Client: The target is an acetyltransferase from Bacteroidota, with this sequence: MLQTDRIYLRAPEPSDLDFLYLFENDTALWPVSLSVTPFSREALRQYLENATLDIYAARQLRLMICLQEEDTVMGSIDLFDFEPLHQRAGIGIALTPKYQGKGYGQEALKLLETYCTQVLQLHQLYCTVTQSNAGSLHLFRQAGYQEIGIRKEWLKTPSGWQDVVEFQKLLFQTR

The starting minibinder is: ELLDFGESGDDAYYRERIERLYEAVRDYPNKAAVLRGYADIYVAKRPAEVRRKAQAYIDRVLAAQ

Structure prediction before any mutation:
């Protein structure tokens, strides 16, 4: 169901521990939506073994983006701040550099957007992208998200404050 | 072909998670779609026997309504 000819989306598994350990530490400054993924190896192991996977209770969902051919994990796509009463959620995506720029991000977004409309009955998705993340800015612009504004000096980093761009997409069946 | 990462009792593992999900969604009109979507997300790449059992349990839970 959540797949194309090239990729599929699935829940995290205990075997993803090494990937997530490196991936989370490598993408800590990216606008990854979920704060429930711990960065220590032991905390990640416990998360993978004991996580409640229920989006209606947890208000979040993490999916691994995988290649069909070799089952290689390329990154993750996430829903956060899930509000079923208001039919909305935040969305975030990150791919390891090896798999960027090859259309995999657009495929993953389309898959998850279809799941959001057909299964979760969401009316809209939104995301927050740091101004410095050119790849994600391009991705959401190409996916038809509207830039609704900039939050100035939203992230404090060692090199100073960074702005973020806010995106929104209203979901329609014809999309 | 190895079937061991569900821990002992793959049936119990997925049954427990499906029950928790149902309790969380039973008051929503799209609960059937959510439960079936669980199989597509969490079970789709598991061995065929595991997939069949999990889907059969989902159908049983939905039919009991």
């Amino acid at each position: 169901m959540l797949q194309t000819d090239r990729i599929y989306l699935r829940a995290p598994e205990p075997s993803d521990l090494d990937f997530l350990y490196l991936f989370e530490n490598d993408t800590a400054l990216w606008p990854v939506s979920l704060s429930v993924t711990p960065f220590s190896r032991e905390a990640l192991r416990q998360y993978l073994e004991n996580a409640t996977l229920d989006i209606y209770a947890a208000r979040q969902l993490r999916l691994m983006i995988c290649l069909q051919e070799e089952d290689t994990v390329m990154g993750s796509i996430d829903l956060f701040d899930f509000e079923p009463l208001h039919q909305r959620a935040g969305i975030g995506i990150a791919l390891t550099p090896k798999y960027q720029g090859k259309g995999y991000g657009q495929e993953a977004l389309k898959l998850l957007e279809t799941y959001c409309t057909q299964v979760l009955q969401l009316h809209q998705l939104y995301c927050t992208v740091t101004q410095s993340n050119a790849g994600s800015l391009h991705l959401f612009r190409q996916a038809g998200y509207q830039e609704i504004g900039i939050r100035k000096e939203w992230l404090k980093t060692p090199s100073g404050w960074q702005d973020v761009v806010e995106f929104q997409k209203l979901l329609f069946q014809t999309r | 072909e190895l079937l061991d990462f569900g821990e002992s009792g793959d049936d119990a593992y997925y049954r427990e998670r499906i029950e928790r999900l149902y309790e969380a969604v039973r008051d929503y009109p799209n609960k059937a779609a959510v439960l079936r979507g669980y199989a597509d997300i969490y079970v789709a790449k598991r061995p065929a026997e595991v997939r069949r059992k999990a889907q059969a349990y989902i159908d049983r839970v939905l039919a009991a309504q």

Consultant: All the structures and outcomes we discuss are computed predictions about the interface, not measurements.

Client: The first variant is A24S+D27R. Binder A24 grazes target D54, Y56 and A57, while binder D27 has no lasting contact. Which way does affinity shift?

Consultant: Upward; predicted affinity rises. S24 hydrogen-bonds to target D54, and binder R17 now rests against target L53. R27 stays free, so the new hydroxyl is the likelier contributor, though neither mutation appears alone. This becomes the parent, the design that further mutations build on.

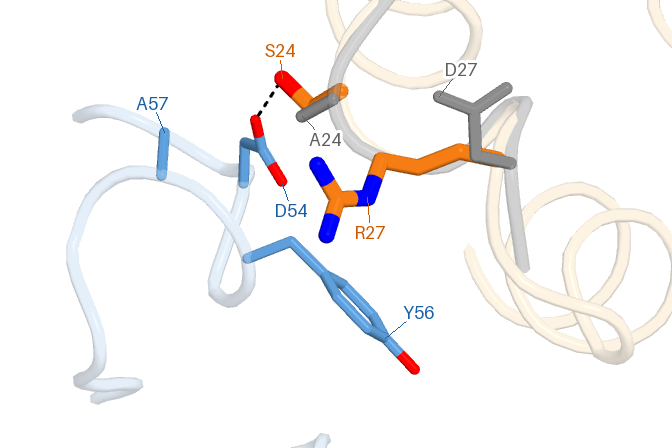
A24S+D27R, with old side chains in gray, new ones in orange, and target D54, Y56 and A57 in blue. These views use one predicted model apiece and draw its polar contacts as dashes; the text goes by what most predictions agree on, which may be fewer bonds.

Client: Binder L21 lies against target D54. Binder N30 hydrogen-bonds to target Y56 and the V119 backbone and touches Q121. Binder Y42 contacts target A11 and L53, bonding to the latter's backbone. How would you categorise L21E+N30V+Y42L?

Consultant: Strongly affinity-reducing in the prediction. No reliable binding arrangement emerges. Plausibly, E21 repels target D54 while V30 and L42 give up side-chain hydrogen bonds, but their shares cannot be separated.

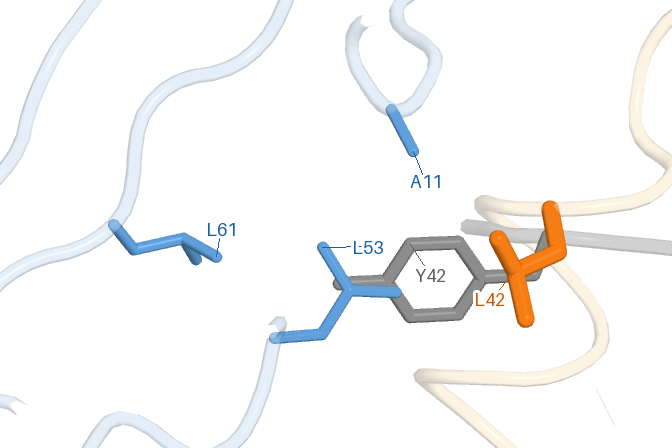
Y42L with target A11, L53 and L61.

Client: Binder R20 brushes target D54, binder Y28 meets target Y56 and P84, and binder I41 nestles among target L2, A11, L63 and Y115. What's the effect of R20D+Y28T+I41V?

Consultant: Negative, as modelled. The binder shifts, D20 and T28 make no stable contact, and V41 keeps target A11 and Y115 but loses L2 and L63. Shorter side chains probably cover less of the nonpolar surface.

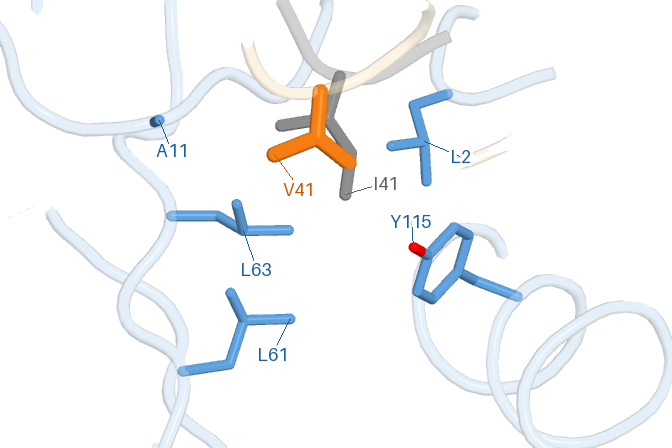
I41V with target L2, A11, L61, L63 and Y115.

Client: Binder D40, in helix 2, only skims target M1, L2 and L9. Say what D40E does to the interaction.

Consultant: It tightens the predicted interaction. E40 settles against target M1, perhaps thanks to its longer reach. The binder repositions, with I41 meeting target L61 and binder R46 forming a salt bridge to target E13, although S24's hydrogen bond and the packing against target L53 disappear. D40E joins the parent.

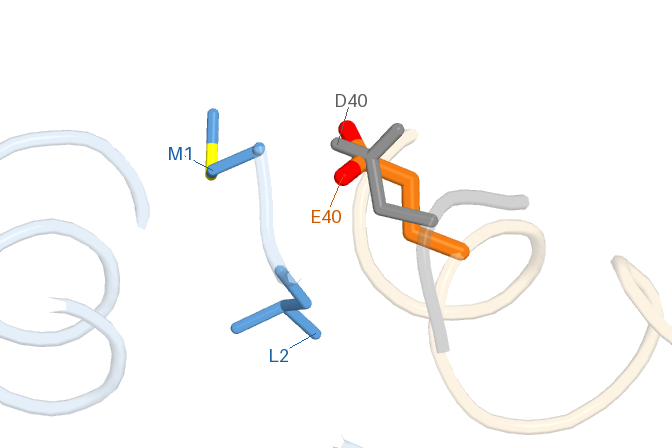
D40E with target M1 and L2.

Client: Binder I41 now contacts target A11, L61, L63 and Y115, with a backbone-to-backbone hydrogen bond to A11. Does I41F strengthen binding?

Consultant: No, predicted binding gets far weaker, and the binder cannot be placed with confidence. Phenylalanine is also hydrophobic, so the likely problem is shape: a broad, rigid ring where a branched side chain fits.

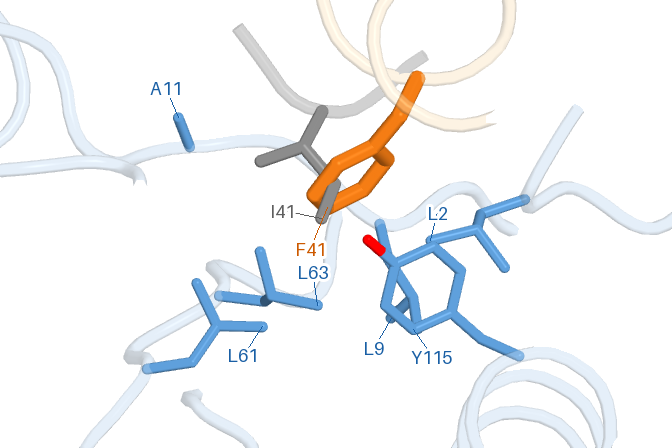
I41F with target L2, L9, A11, L61, L63 and Y115.

Client: Binder L21, in helix 1, sits against target D54 and Y56. Does L21Y improve recognition of the target?

Consultant: No, modelled recognition worsens. Y21 keeps D54 but loses Y56, and binder I41 leaves target L61, although binder S24 regains its bond to D54. Leucine seems better shaped to lie against the Y56 ring.

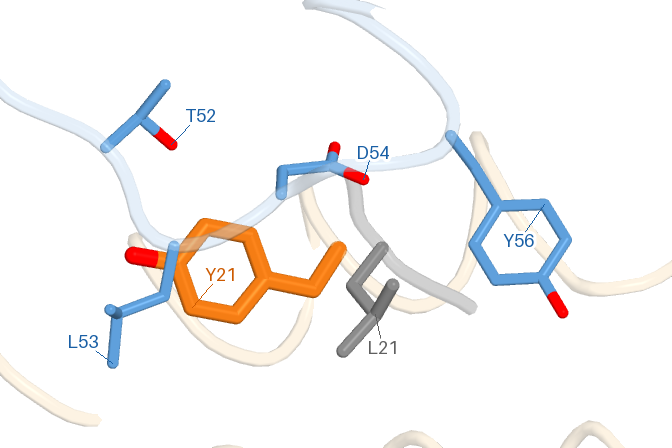
L21Y with target T52, L53, D54 and Y56.

Client: In the parent, S24 lightly touches target Y56, while binder N30 bonds to that tyrosine and the target's V119 backbone, beside Q121. Predict the direction for S24F+N30I.

Consultant: Downward; expected affinity drops sharply, with no dependable complex. Isoleucine cannot replace the amide's hydrogen bonds, and phenylalanine may crowd the interface. Either could be responsible.

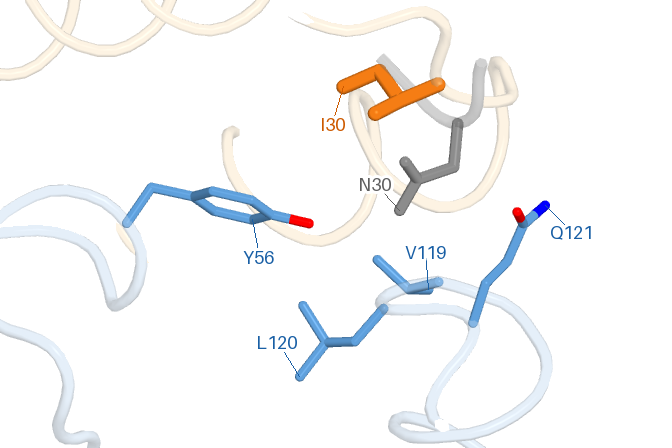
N30I overlaid on the parent's pose, with target Y56, V119, L120 and Q121.

Client: Binder K45, in the loop after helix 2, leans on target Y8. Is K45R affinity-enhancing, affinity-reducing or neutral?

Consultant: Affinity-enhancing, by prediction. R45 contacts both Y8 and R10 of the target. Its flat guanidinium group may offer enough extra packing surface to offset the nearby positive charge. K45R is carried forward.

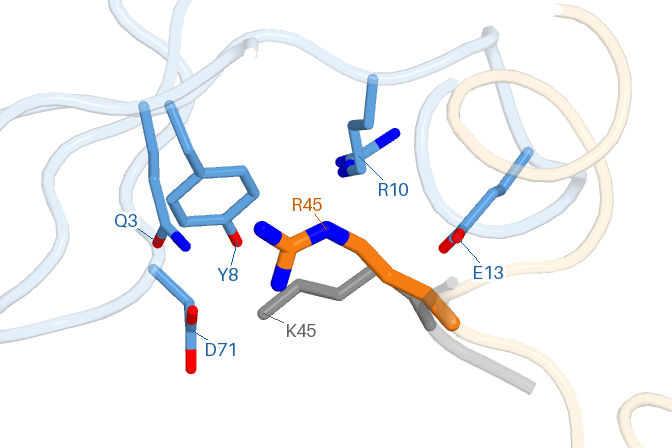
K45R with target Y8, R10 and E13.

Client: Binder A44, in helix 2, has no regular partner on the target. What's the effect of A44L?

Consultant: Neutral; computed binding is about the same. L44 finds no partner either, so its extra hydrophobic surface apparently goes unused. The parent keeps alanine.

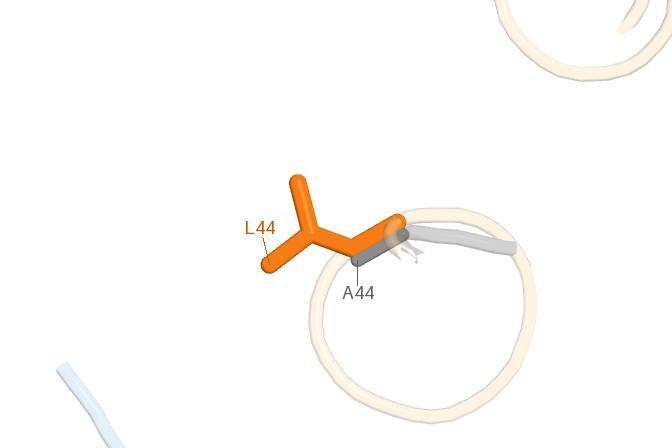
A44L, with no target residue near enough to show.

Client: Binder A32 and V43, also in helix 2, make no sustained target contact. What does A32G+V43L do to the interaction?

Consultant: It loosens the modelled interaction. Neither new residue engages the target, yet the binder moves. Despite some new contacts, its L21 loses target Y56 and its I41 loses target A11 and Y115. Glycine may destabilise the helix, but that is conjecture, and V43L could contribute.

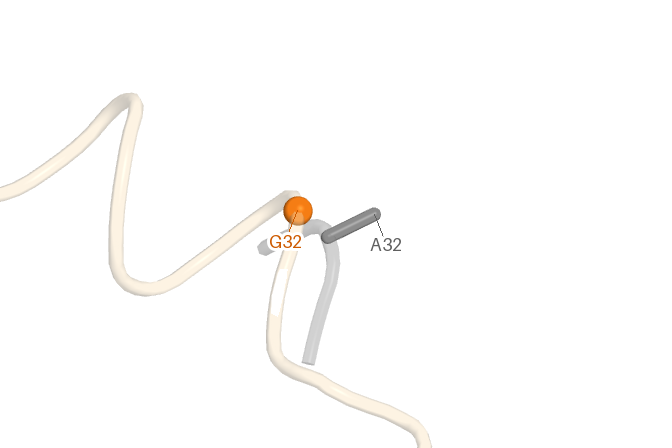
A32G, with no target residue near enough to show.

Client: Binder A12 in helix 1, and V50 and Q55 in helix 3, likewise lack stable target contacts. Does A12R+V50L+Q55S strengthen binding?

Consultant: Yes, it is predicted to, and all three enter the parent. None engages the target directly. Elsewhere, binder Y13 and Y38 gain hydrogen bonds to target T52, and binder I41 reaches target L2. Binder Y42's bond to target L53, R45's contact with target Y8 and R46's salt bridge are lost. The benefit looks indirect, and the contacts don't reveal its source.

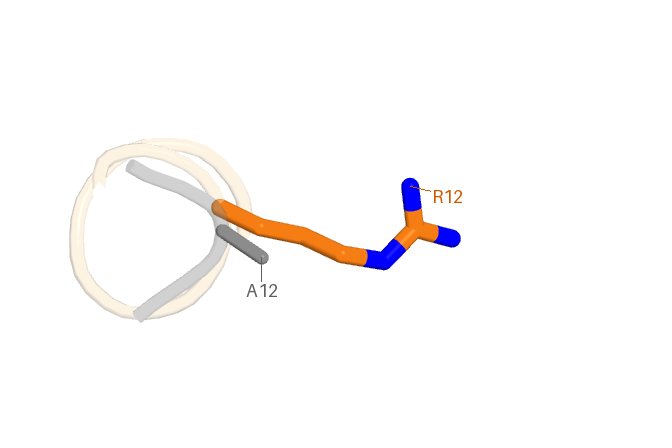
A12R, with no target residue near enough to show.

Client: Binder L21 touches target D54 and Y56, binder V25 also meets Y56, and binder N30 bonds to the target's V119 backbone and touches Q121. Does L21H+V25I+N30L confer improved recognition?

Consultant: No, predicted recognition worsens greatly, leaving no trustworthy placement. Packing around Y56 may suffer, and leucine cannot supply N30's hydrogen bond. N30's importance remains an inference, since other mutations accompany each replacement.

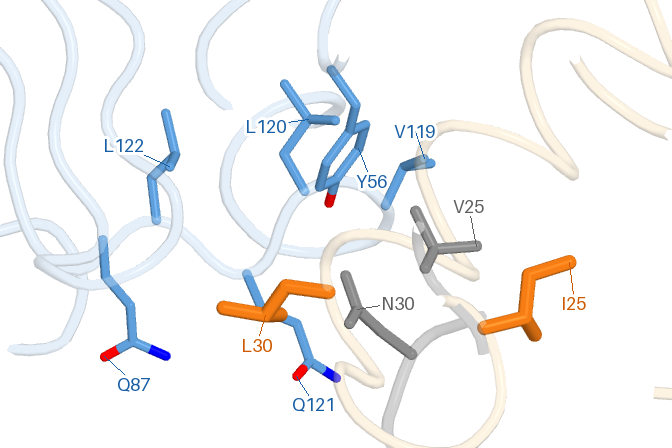
V25I+N30L overlaid on the parent's pose, with target Y56, V119, L120 and Q121.

Client: The binder's N-terminal E1 and L3 have no persistent target contact. Which way does E1L+L3M shift affinity?

Consultant: Neither way; expected affinity is about unchanged. Both replacements stay off the interface, which probably explains it. The parent stands.

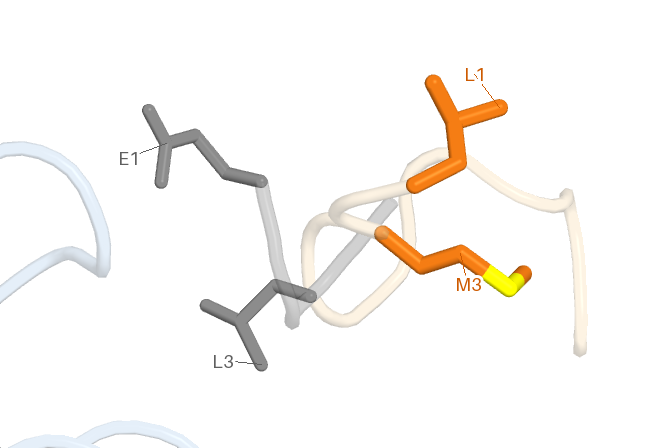
E1L+L3M, with the parent overlaid on the variant's pose and no target residue nearby.

Client: Binder Y42, in helix 2, now rests on target A11 and T52. Categorise Y42Q.

Consultant: Affinity-reducing, by a large predicted margin. Q42 touches target L53 instead. Some contacts form elsewhere, but binder Y13 and Y38 lose their bonds to target T52, and binder L21 leaves target Y56. The aromatic ring probably braces this region better than flexible glutamine can.

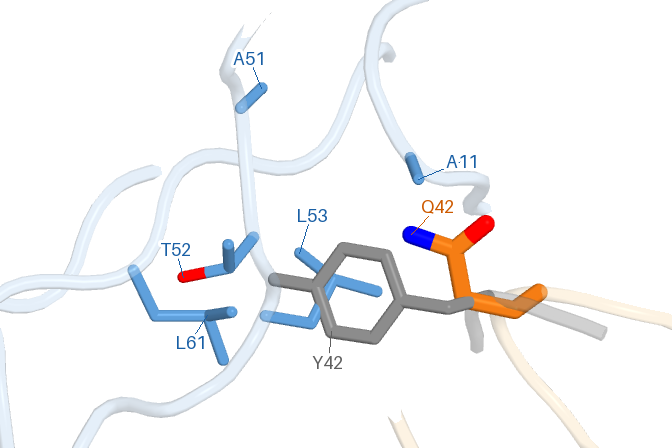
Y42Q with target A11, A51, T52, L53 and L61.

Client: Binder E1 is unengaged, while binder I41 sits among target L2, L61, L63 and Y115. A verdict on the effect of E1D+I41R?

Consultant: Negative, and strongly so in the prediction. No credible binding mode appears. Burying arginine's charge among hydrophobic residues is the likelier cause, though E1D comes with it.

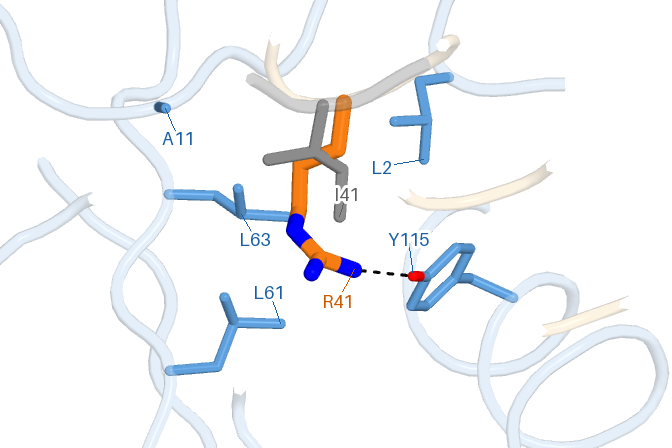
I41R with target L2, A11, L61, L63 and Y115.

Client: Binder Y38, in helix 2, hydrogen-bonds to the target's T52 backbone and lies against D54. Say what Y38A does to the interaction.

Consultant: It greatly loosens the computed interaction. The binder shifts, A38 touches target L53, and binder Y13 and R17 lose their bonds to target T52. New hydrogen bonds elsewhere do not compensate. Tyrosine's reach and hydroxyl appear to hold the binder in register with this target loop.

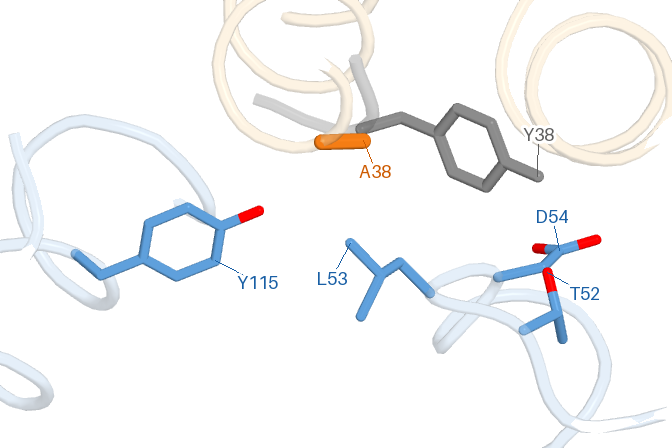
Y38A with target T52, L53, D54 and Y115.

Client: Binder E1 and L2 have no settled contacts. Binder R45 lies against target R10, despite their like charges, and forms a salt bridge with target E13. Does E1Q+L2R+R45K strengthen binding?

Consultant: No, modelled binding gets much weaker. K45 returns to target Y8, giving up R10 and E13, while the terminal residues remain free. That fits the earlier advantage of arginine, but the whole drop cannot be assigned to R45K.

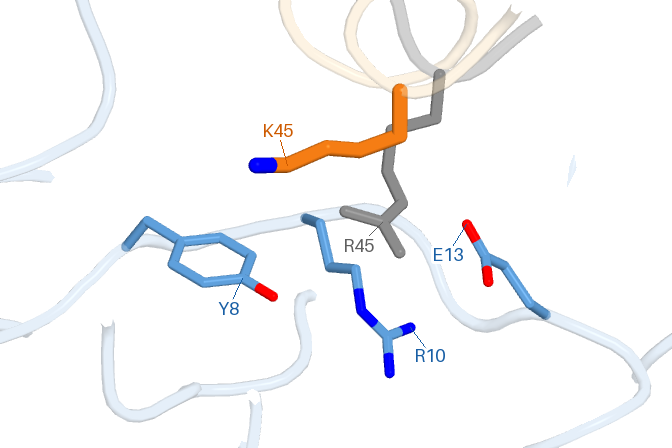
R45K with target Y8, R10 and E13.

Client: Binder Y28, in a loop, only grazes target Y56, P84 and L85, while binder I41 occupies the patch of target L2, L61, L63 and Y115. Does Y28W+I41W improve recognition?

Consultant: No, recognition is predicted to be far worse, and the binder's position becomes uncertain. Tryptophan is probably too bulky at position 41; the part played by Y28W is unclear.

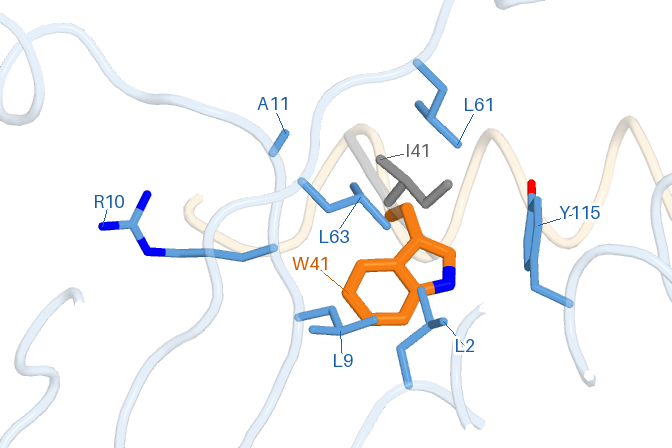
I41W overlaid on the parent's pose, with target L2, A11, L61, L63 and Y115.

Client: With the binder's own L2 off the interface and I41 on that same patch, predict the direction for L2F+I41W.

Consultant: Downward; predicted affinity falls steeply. F2 makes no lasting contact. W41 touches target M1, L2 and Y115 but misses L61 and L63, and the displaced binder loses the bonds from its Y13 and R17 to target T52. This again suggests that a large ring fits poorly at position 41.

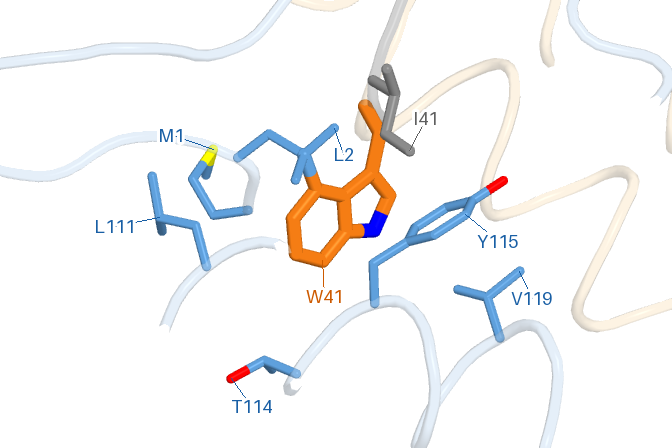
I41W, with the parent overlaid on the variant's pose, near target M1, L2, Y115 and V119.

Client: Which design is best overall?

Consultant: The parent carrying A12R+A24S+D27R+D40E+K45R+V50L+Q55S, which has a confidently modelled interface and far better predicted binding than the start. Its sequence is: ELLDFGESGDDRYYRERIERLYESVRRYPNKAAVLRGYAEIYVARRPAELRRKASAYIDRVLAAQ

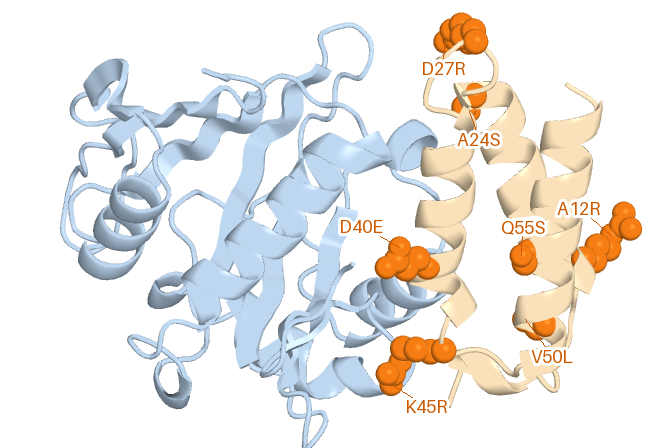
The whole final complex, with the target in pale blue, the binder in pale orange and side chains that differ from the start as orange spheres.

Client: What does this target want from a binder?

Consultant: The predictions favor a medium-sized, branched hydrophobic residue at binder position 41, with isoleucine fitting against target L2, L61, L63 and Y115. They favor tyrosines at binder positions 38 and 42 beside the target's T52 loop, supported by hydrogen bonds from binder Y13 and R17. Target Y56 is covered by the binder's aliphatic L21, V25 and V34, and binder N30 offers an amide to the target's V119 backbone. At the edges, glutamate is preferred at binder position 40, reaching target M1, and arginine at 45, beside target R10 and E13.

They disfavor aromatic rings, and probably charge, at binder position 41, along with tyrosine at 21 and the loss of either Y38 or Y42. Hydrophobic replacements for N30 and glycine in helix 2 also look risky, though that evidence comes from combined mutations. Extra hydrophobic surface at position 44 or in E1L+L3M brings no predicted gain, but other mutations away from the interface can shift modelled binding either way.